# Side-chain preferences at a nanobody interface with an HPt domain-containing protein

A phenylalanine projects from a helix of the target, an HPt domain-containing protein from an unclassified bacterium, into a cluster of largely nonpolar nanobody side chains. Glutamates, an arginine and a threonine along the same helix offer polar partners nearby. All structures described here are models, and every statement about binding rests on a computed assessment of the interface, not on a measurement.

Target sequence: MSVETSTVESVLNLAEAMSNLDGDTELLQEIMEIFLETAEGQLAAIQSGIEAGDVKQVAVDAHGMKGGASNFCARNFVNCALKLELKAKEGNLDGAQELLDNMQEAFRELQEVATFINWDEVEKNWNN

Starting nanobody: EVQLVESGGGVVQPGGSLRLSCAASGFTISSYLMYWYRQAAGIERELIAAITTSHLTLYVDSVKGRFTISRDNSENTMYLQMNSLRAEDTGLYYCARLDKFSRKPNENVEEYASWGQGTLVTVSS

Structure prediction before any mutation:
């Protein structure tokens, strides 16, 4: 019995992610698990950087999370991280809190839909 | 203390409808990923529907189009509207709250969730 895969794909593009990894389902799963395990700490570091006015820390941390999430083609999260990175690179954190809030919301959505990924189905779909 | 109390189960003929309720206490229902599971005699619990904190709804294929998950945040209650019931829908229906995310999403959801006691649905002619 399968969960509706189109709802998962509204948040992240697993077919594109699998193509980028030449169909290595185990690698994709491992990278996603590591990202999900560490993301809350990384988001908290960005929060602290905004509160301290540390534009360099915010830019570096947003860039790192953008790169990590790009592996899963989680486009909403990637776009949110890019916006925050670019804001920080301009040396301006005005409005950065709203951009971080959007990023946190996108992370929660990714986190929730990840619980419904059927990795056997993802691998099966790639091999067809 | 986290508690989930299911109600609304009963005996209904095929083609009938029931609405199940899951009353939550000790937490705010809208802040958690919530599930409906069912268990037929002699088999493992199976996921049937879920609702995310962002209001995305998910259904397994066997119930899609017949069942609707929803919640009322003012009543701190989740619902499962079940239409066009079939004999294969007979079972004990549980609601569950995901307490934390595992390192491997999907792994051992039953160990990372809080469960109600279930409400029995019997579909028979």
């Amino acid at each position: 019995m399968s969960v509706e895969t189109s709802t998962v794909e509204s948040v992240l593009n697993l077919a594109e992610a699998m193509s980028n990894l030449d169909g290595d389902t185990e690698l994709l799963q491992e990278i996603m698990e590591i990202f999900l395990e560490t993301a809350e700490g990384q988001l908290a570091a960005i929060q602290s950087g905004i509160e301290a006015g540390d534009v360099k820390q915010v830019a570096v941390d947003a860039h790192g999370m953008k790169g990590g999430a790009s592996n899963f083609c989680a486009r909403n999260f990637v776009n949110c991280a890019l916006k925050l990175e670019l804001k920080a690179k301009e040396g301006n954190l005005d409005g950065a809190q709203e951009l971080l809030d959007n990023m946190q919301e996108a992370f929660r959505e990714l986190q929730e839909v990840a619980t419904f990924i059927n990795w056997d189905e993802v691998e099966k779909n790639w091999n067809n | 203390e986290v508690q989930l109390v299911e109600s609304g189960g009963g005996v209904v003929q095929p083609g009938g409808s029931l609405r199940l309720s899951c009353a939550a206490s000790g937490f705010t229902i809208s802040s958690y990923l919530m599930y409906w599971y069912r268990q037929a005699a002699g088999i493992e619990r199976e996921l049937i529907a879920a609702i995310t904190t962002s209001h995305l709804t998910l259904y397994v294929d066997s119930v899609k189009g017949r069942f609707t998950i929803s919640r009322d945040n003012s009543e701190n209650t989740m619902y499962l509207q079940m239409n066009s019931l079939r004999a294969e829908d007979t079972g004990l229906y549980y609601c569950a709250r995901l307490d934390k995310f595992s390192r491997k999403p999907n792994e051992n959801v039953e160990e990372y969730a809080s469960w109600g006691q279930g409400t029995l649905v019997t579909v028979s002619s």

Residues are numbered sequentially along each chain, not by an antibody scheme. Each candidate is compared with the baseline, the best design up to that point.

## Leu56Lys

Binder Leu56, in CDR2, rests against target Thr7 and Glu109. Replacing it with lysine is predicted to weaken binding greatly, and the mutation is dropped. No reliable pose emerges. Despite the nearby glutamate, the position may be too enclosed for a charge.

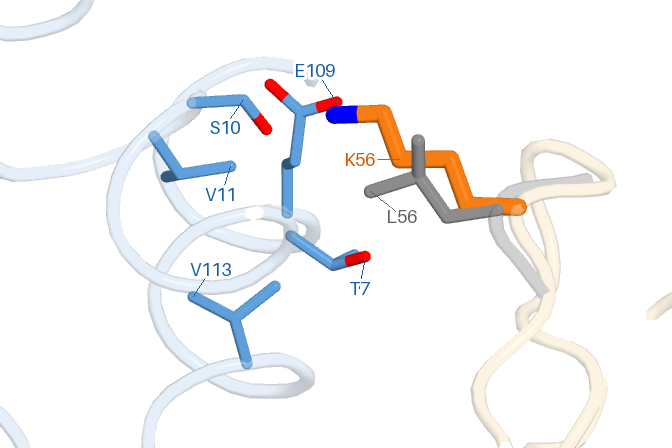
Leu56Lys overlaid on the baseline pose near target Thr7, Val11 and Glu109, with the old side chain gray, the new one orange and target residues blue. Throughout, dashed lines are the polar contacts of just the one model drawn; a bond that most other predictions lack is treated as absent in the text.

## Phe101His

In CDR3, binder Phe101 lies across target Gln111, Glu112 and Thr115. With histidine in its place, computed binding goes down sharply, so phenylalanine stays. The complex cannot be modelled with confidence, but a smaller, more polar ring plausibly covers this stretch of helix less well.

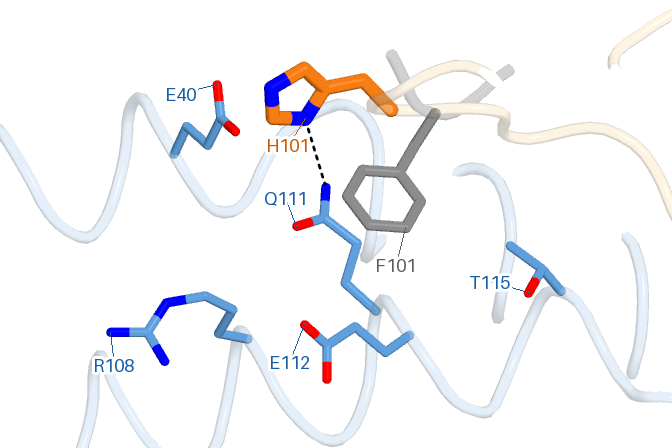
Phe101His beside target Arg108, Gln111, Glu112 and Thr115.

## Thr53Asn

Binder Thr53, in CDR2, sits against target Glu112 and hydrogen-bonds to it through both backbone and side chain. Asparagine is expected to hurt badly and is not kept. This candidate has no dependable pose. Its longer amide probably cannot reproduce the geometry in which hydroxyl and backbone hold the same carboxylate.

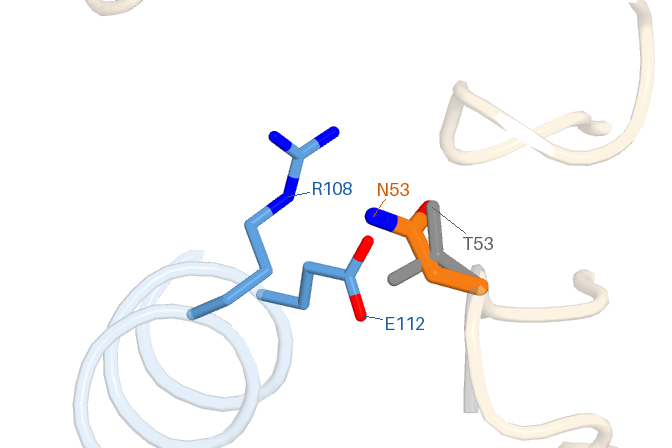
Thr53Asn superimposed on the baseline pose, with target Arg108 and Glu112.

## Leu58Tyr

Tyrosine replaces binder Leu58, a CDR2 residue touching target Val3, Thr7 and Phe116. The mutation is predicted to strengthen binding greatly and enters the baseline.

Tyr58 contacts only Phe116, and binder Tyr35 trades its packing on Phe116 for a hydrogen bond to target Thr115. Binder Leu33 also leaves Phe116, while binder Tyr59 loses its backbone hydrogen bond with target Glu4. The gain may come from aromatic pairing or from this wider resettling of the interface.

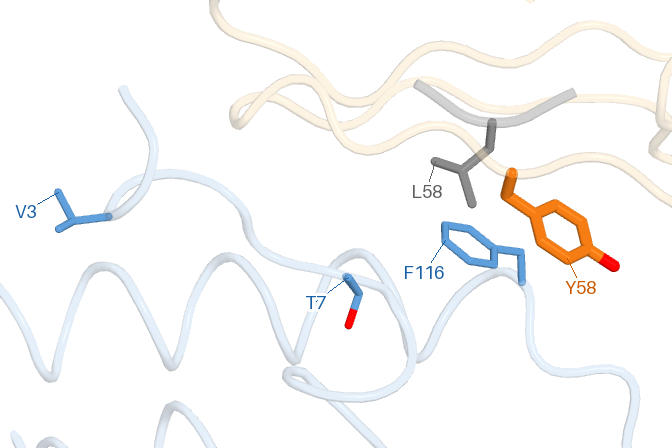
Leu58Tyr with target Val3, Thr7 and Phe116.

## Pro105Ser

Binder Pro105, in CDR3, only grazes target Leu36, Ala114 and Thr115. Computed binding goes down when it becomes serine, and proline is retained. The serine finds no lasting contact and the nanobody shifts its pose, which suggests that the proline ring helps hold the loop in shape.

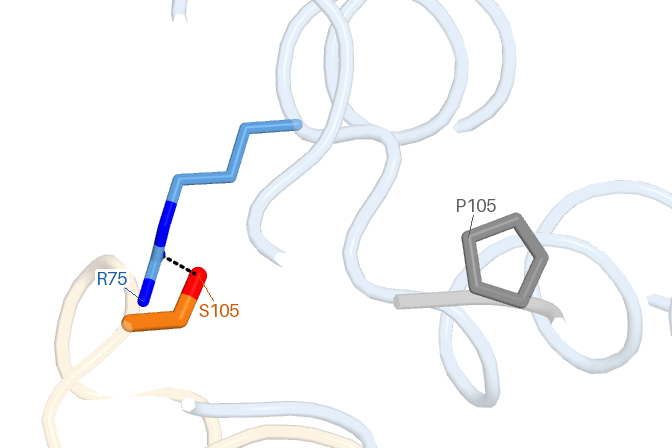
Pro105Ser near target Arg75, with the previous binder laid onto the new pose.

## Phe101His in the Tyr58 background

In the current baseline, binder Phe101 covers target Arg108 as well as Gln111, Glu112 and Thr115. Histidine here is predicted to weaken binding severely, leaving the baseline unchanged.

His101 keeps only Gln111 and Glu112, and binder Ser31 loses its backbone hydrogen bond to Arg108. Binder Thr53 gains a hydrogen bond to Arg108, and binder Pro105 and Asn106 reach target Met32 and Ile117, respectively. These additions apparently cannot replace the broad nonpolar face of the phenyl ring.

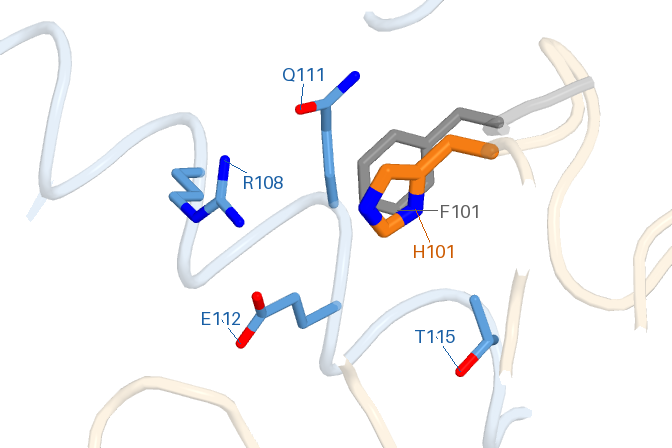
Phe101His in the Tyr58 background, with target Arg108, Gln111, Glu112 and Thr115.

## Ser102Pro

This candidate puts proline at binder Ser102, a CDR3 residue with no persistent target contact. The mutation is expected to help and is carried forward.

Pro102 itself just brushes target Thr115. Further along the loop, however, binder Pro105 now meets target Gln29 and Trp119 and forms a backbone hydrogen bond to the tryptophan. Proline restricts backbone rotation, so it may favor a loop conformation that presents Pro105 to the target.

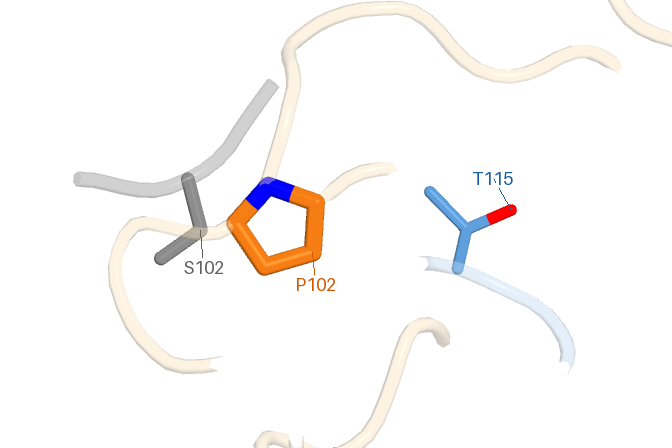
Ser102Pro next to target Thr115.

## Tyr35Phe

Phenylalanine removes the hydroxyl through which binder Tyr35, in CDR1, bonds to target Thr115. Computed binding is essentially unchanged, and the baseline keeps tyrosine. Phe35 leans on target Phe116 and binder Leu98 reaches Thr115, while binder Thr52 loses contact with Phe116. The new packing may offset the missing hydrogen bond.

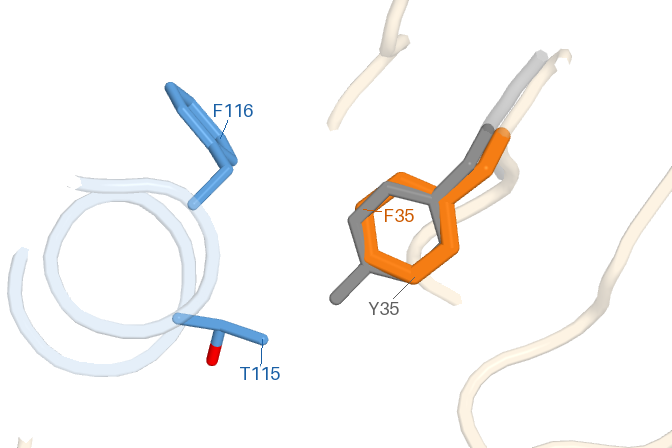
Tyr35Phe with target Thr115 and Phe116.

## Leu56Lys in the Tyr58 and Pro102 background

Binder Leu56 now lies against target Thr7 and Val8. Substituting lysine is expected to hurt greatly, so leucine remains. Once more there is no trustworthy pose, consistent with a charged group being poorly suited to this largely nonpolar patch.

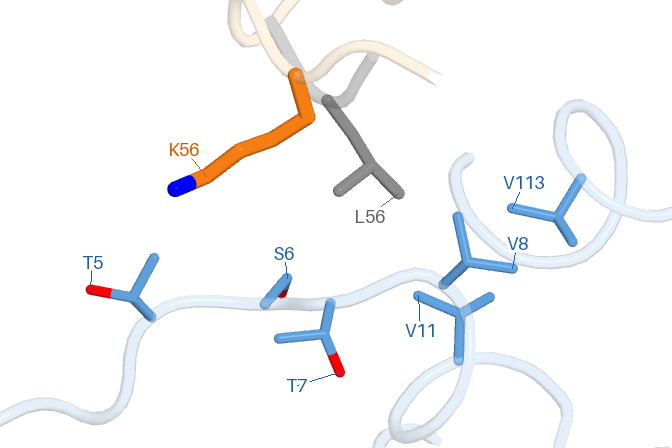
Leu56Lys overlaid on the baseline pose, among target Thr7, Val8, Val11 and Val113.

## Pro102Thr

Threonine replaces binder Pro102, which lightly touches target Thr115. This is predicted to weaken binding and is not adopted.

Thr102 has no stable partner. Binder Pro105 loses its contact with target Gln29 and its hydrogen bond to target Trp119, and binder Asn106 also leaves Trp119. A salt bridge gained between binder Arg103 and target Glu37 does not make up the difference. With both serine and threonine ranking below proline, backbone constraint is the likely explanation.

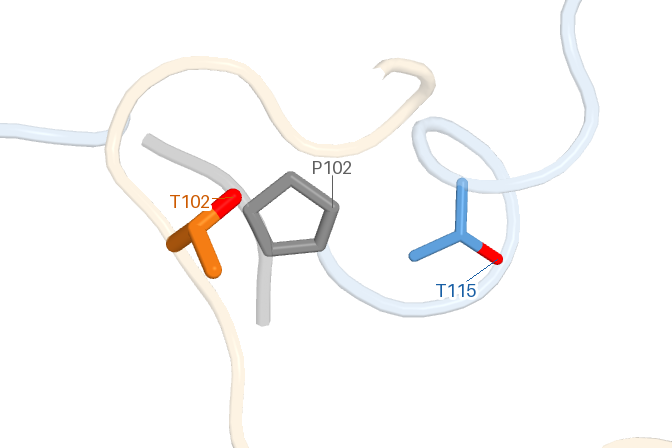
Pro102Thr next to target Thr115.

## Ala50Leu

Binder Ala50, in CDR2, sets its methyl group against target Phe116. Enlarging it to leucine sends computed binding far down, and alanine stays. No convincing complex is obtained, perhaps because leucine claims space that the target's ring needs.

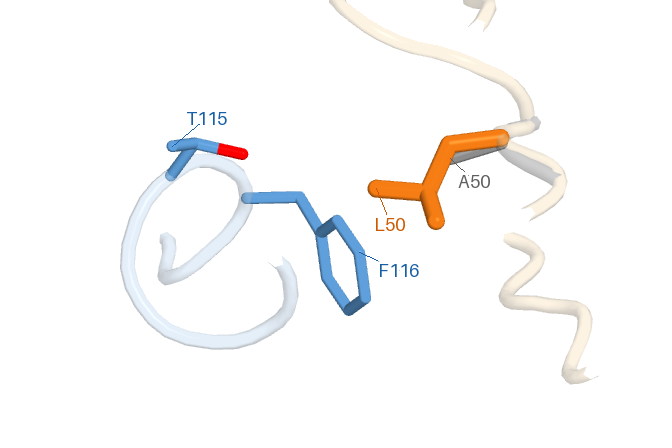
Ala50Leu superimposed on the baseline pose, with target Thr115 and Phe116.

## Ser31Asp

Aspartate replaces binder Ser31, whose backbone in CDR1 hydrogen-bonds to target Arg108. Predicted binding stays about level, and serine is kept. Asp31 makes no steady contact, even with the oppositely charged arginine, and binder Val109 parts from target Thr115. The lost contacts seem to contribute little.

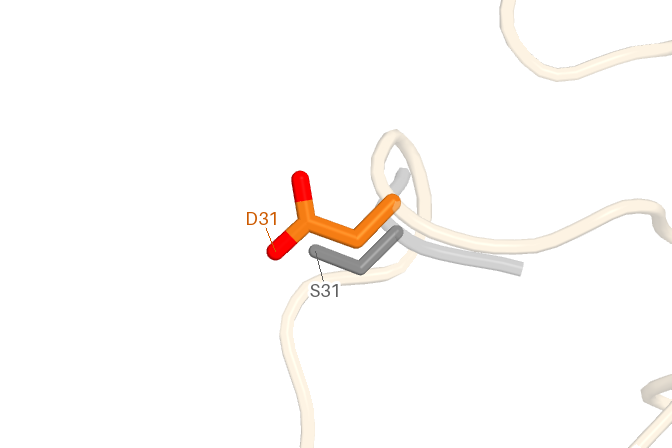
Ser31Asp, with no target residue near enough to be drawn.

## Asn106Gly

Binder Asn106, in CDR3, rests on target Gln29 and Trp119, and glycine removes its side chain. Computed binding goes up, making this candidate the baseline.

Gly106 forms a hydrogen bond with target Ala114, backbone to backbone. Binder Pro105 exchanges Gln29 for target Leu36, and binder Val109 loses target Thr115. Glycine's small size and conformational freedom probably let the main chain approach the helix more closely.

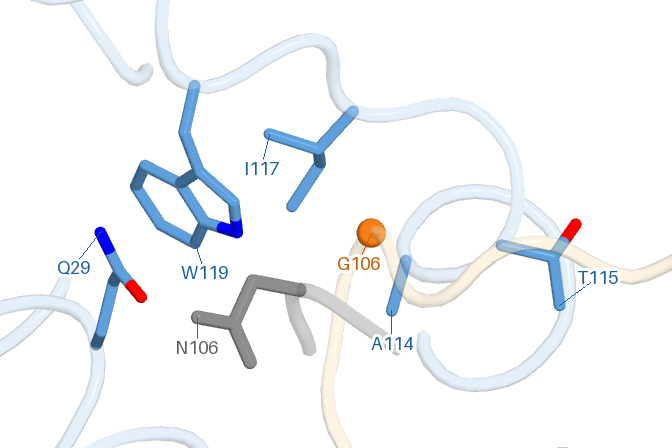
Asn106Gly with target Gln29, Ala114, Thr115, Ile117 and Trp119.

## Tyr35Thr

Binder Tyr35, still hydrogen-bonded to target Thr115, becomes threonine, which carries its hydroxyl on a much shorter side chain. The mutation is expected to hurt and is set aside. Thr35 makes no sustained contact with the target. Since phenylalanine is tolerated in an earlier baseline, the ring's reach appears to matter more than the hydroxyl.

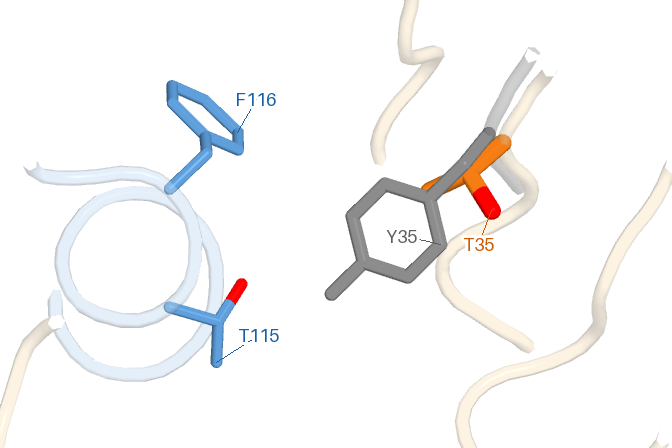
Tyr35Thr with target Thr115 and Phe116.

## Tyr58Leu

Binder Tyr58, which lies against target Phe116, reverts to leucine. Computed binding barely moves, and tyrosine stays in the baseline.

Leu58 touches target Val8, Val113 and Phe116, and binder Val60 also reaches Phe116. The contacts do not fully explain why tyrosine's large earlier advantage disappears. With CDR3 altered, the nanobody may sit in a way that lets leucine pack comparably well.

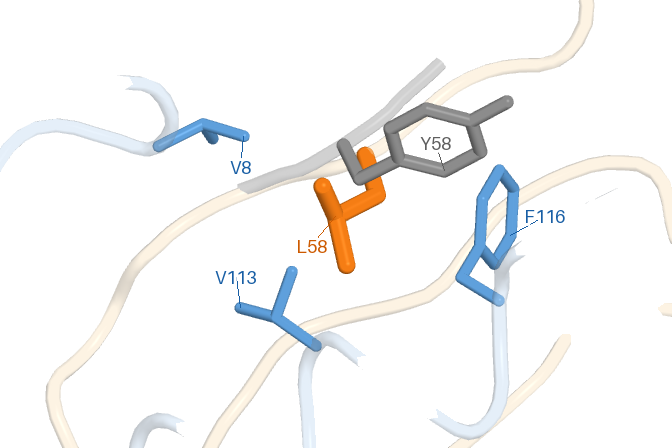
Tyr58Leu with target Val8, Val113 and Phe116.

## Leu58Tyr, Ser102Pro and Asn106Gly together

The best design of the series carries these three mutations. Its interface is modelled with confidence, and its predicted binding is far stronger than that of the start.

Final nanobody: EVQLVESGGGVVQPGGSLRLSCAASGFTISSYLMYWYRQAAGIERELIAAITTSHLTYYVDSVKGRFTISRDNSENTMYLQMNSLRAEDTGLYYCARLDKFPRKPGENVEEYASWGQGTLVTVSS

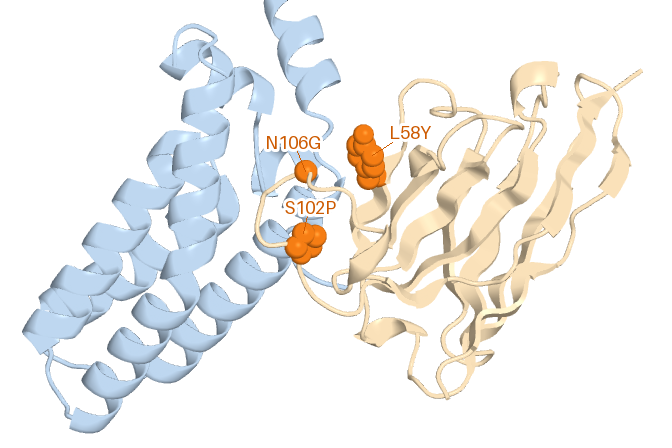
The final complex, with the target pale blue, the binder pale orange and the side chains that differ from the start as orange spheres.

The predictions favor a close-fitting, nonpolar surround for target Phe116, supplied by binder Leu47, Ala50 and Tyr58. Position 50 is best kept small, while position 58 accepts tyrosine or, depending on the background, leucine. Nearby, an aromatic ring at binder position 35 reaches target Thr115 or Phe116.

Around target Glu112, the models prefer binder Thr53 for its paired hydrogen bonds and Phe101 for its broad packing. Binder Leu56 provides a hydrophobic partner for target Thr7 and Val8. In CDR3, shape appears central: prolines at 102 and 105 and glycine at 106 go with backbone hydrogen bonds to target Trp119 and Ala114.

On the binder, the predictions argue against lysine at 56, histidine at 101, asparagine at 53, added bulk at 50, a short side chain at 35, and small polar replacements for either CDR3 proline.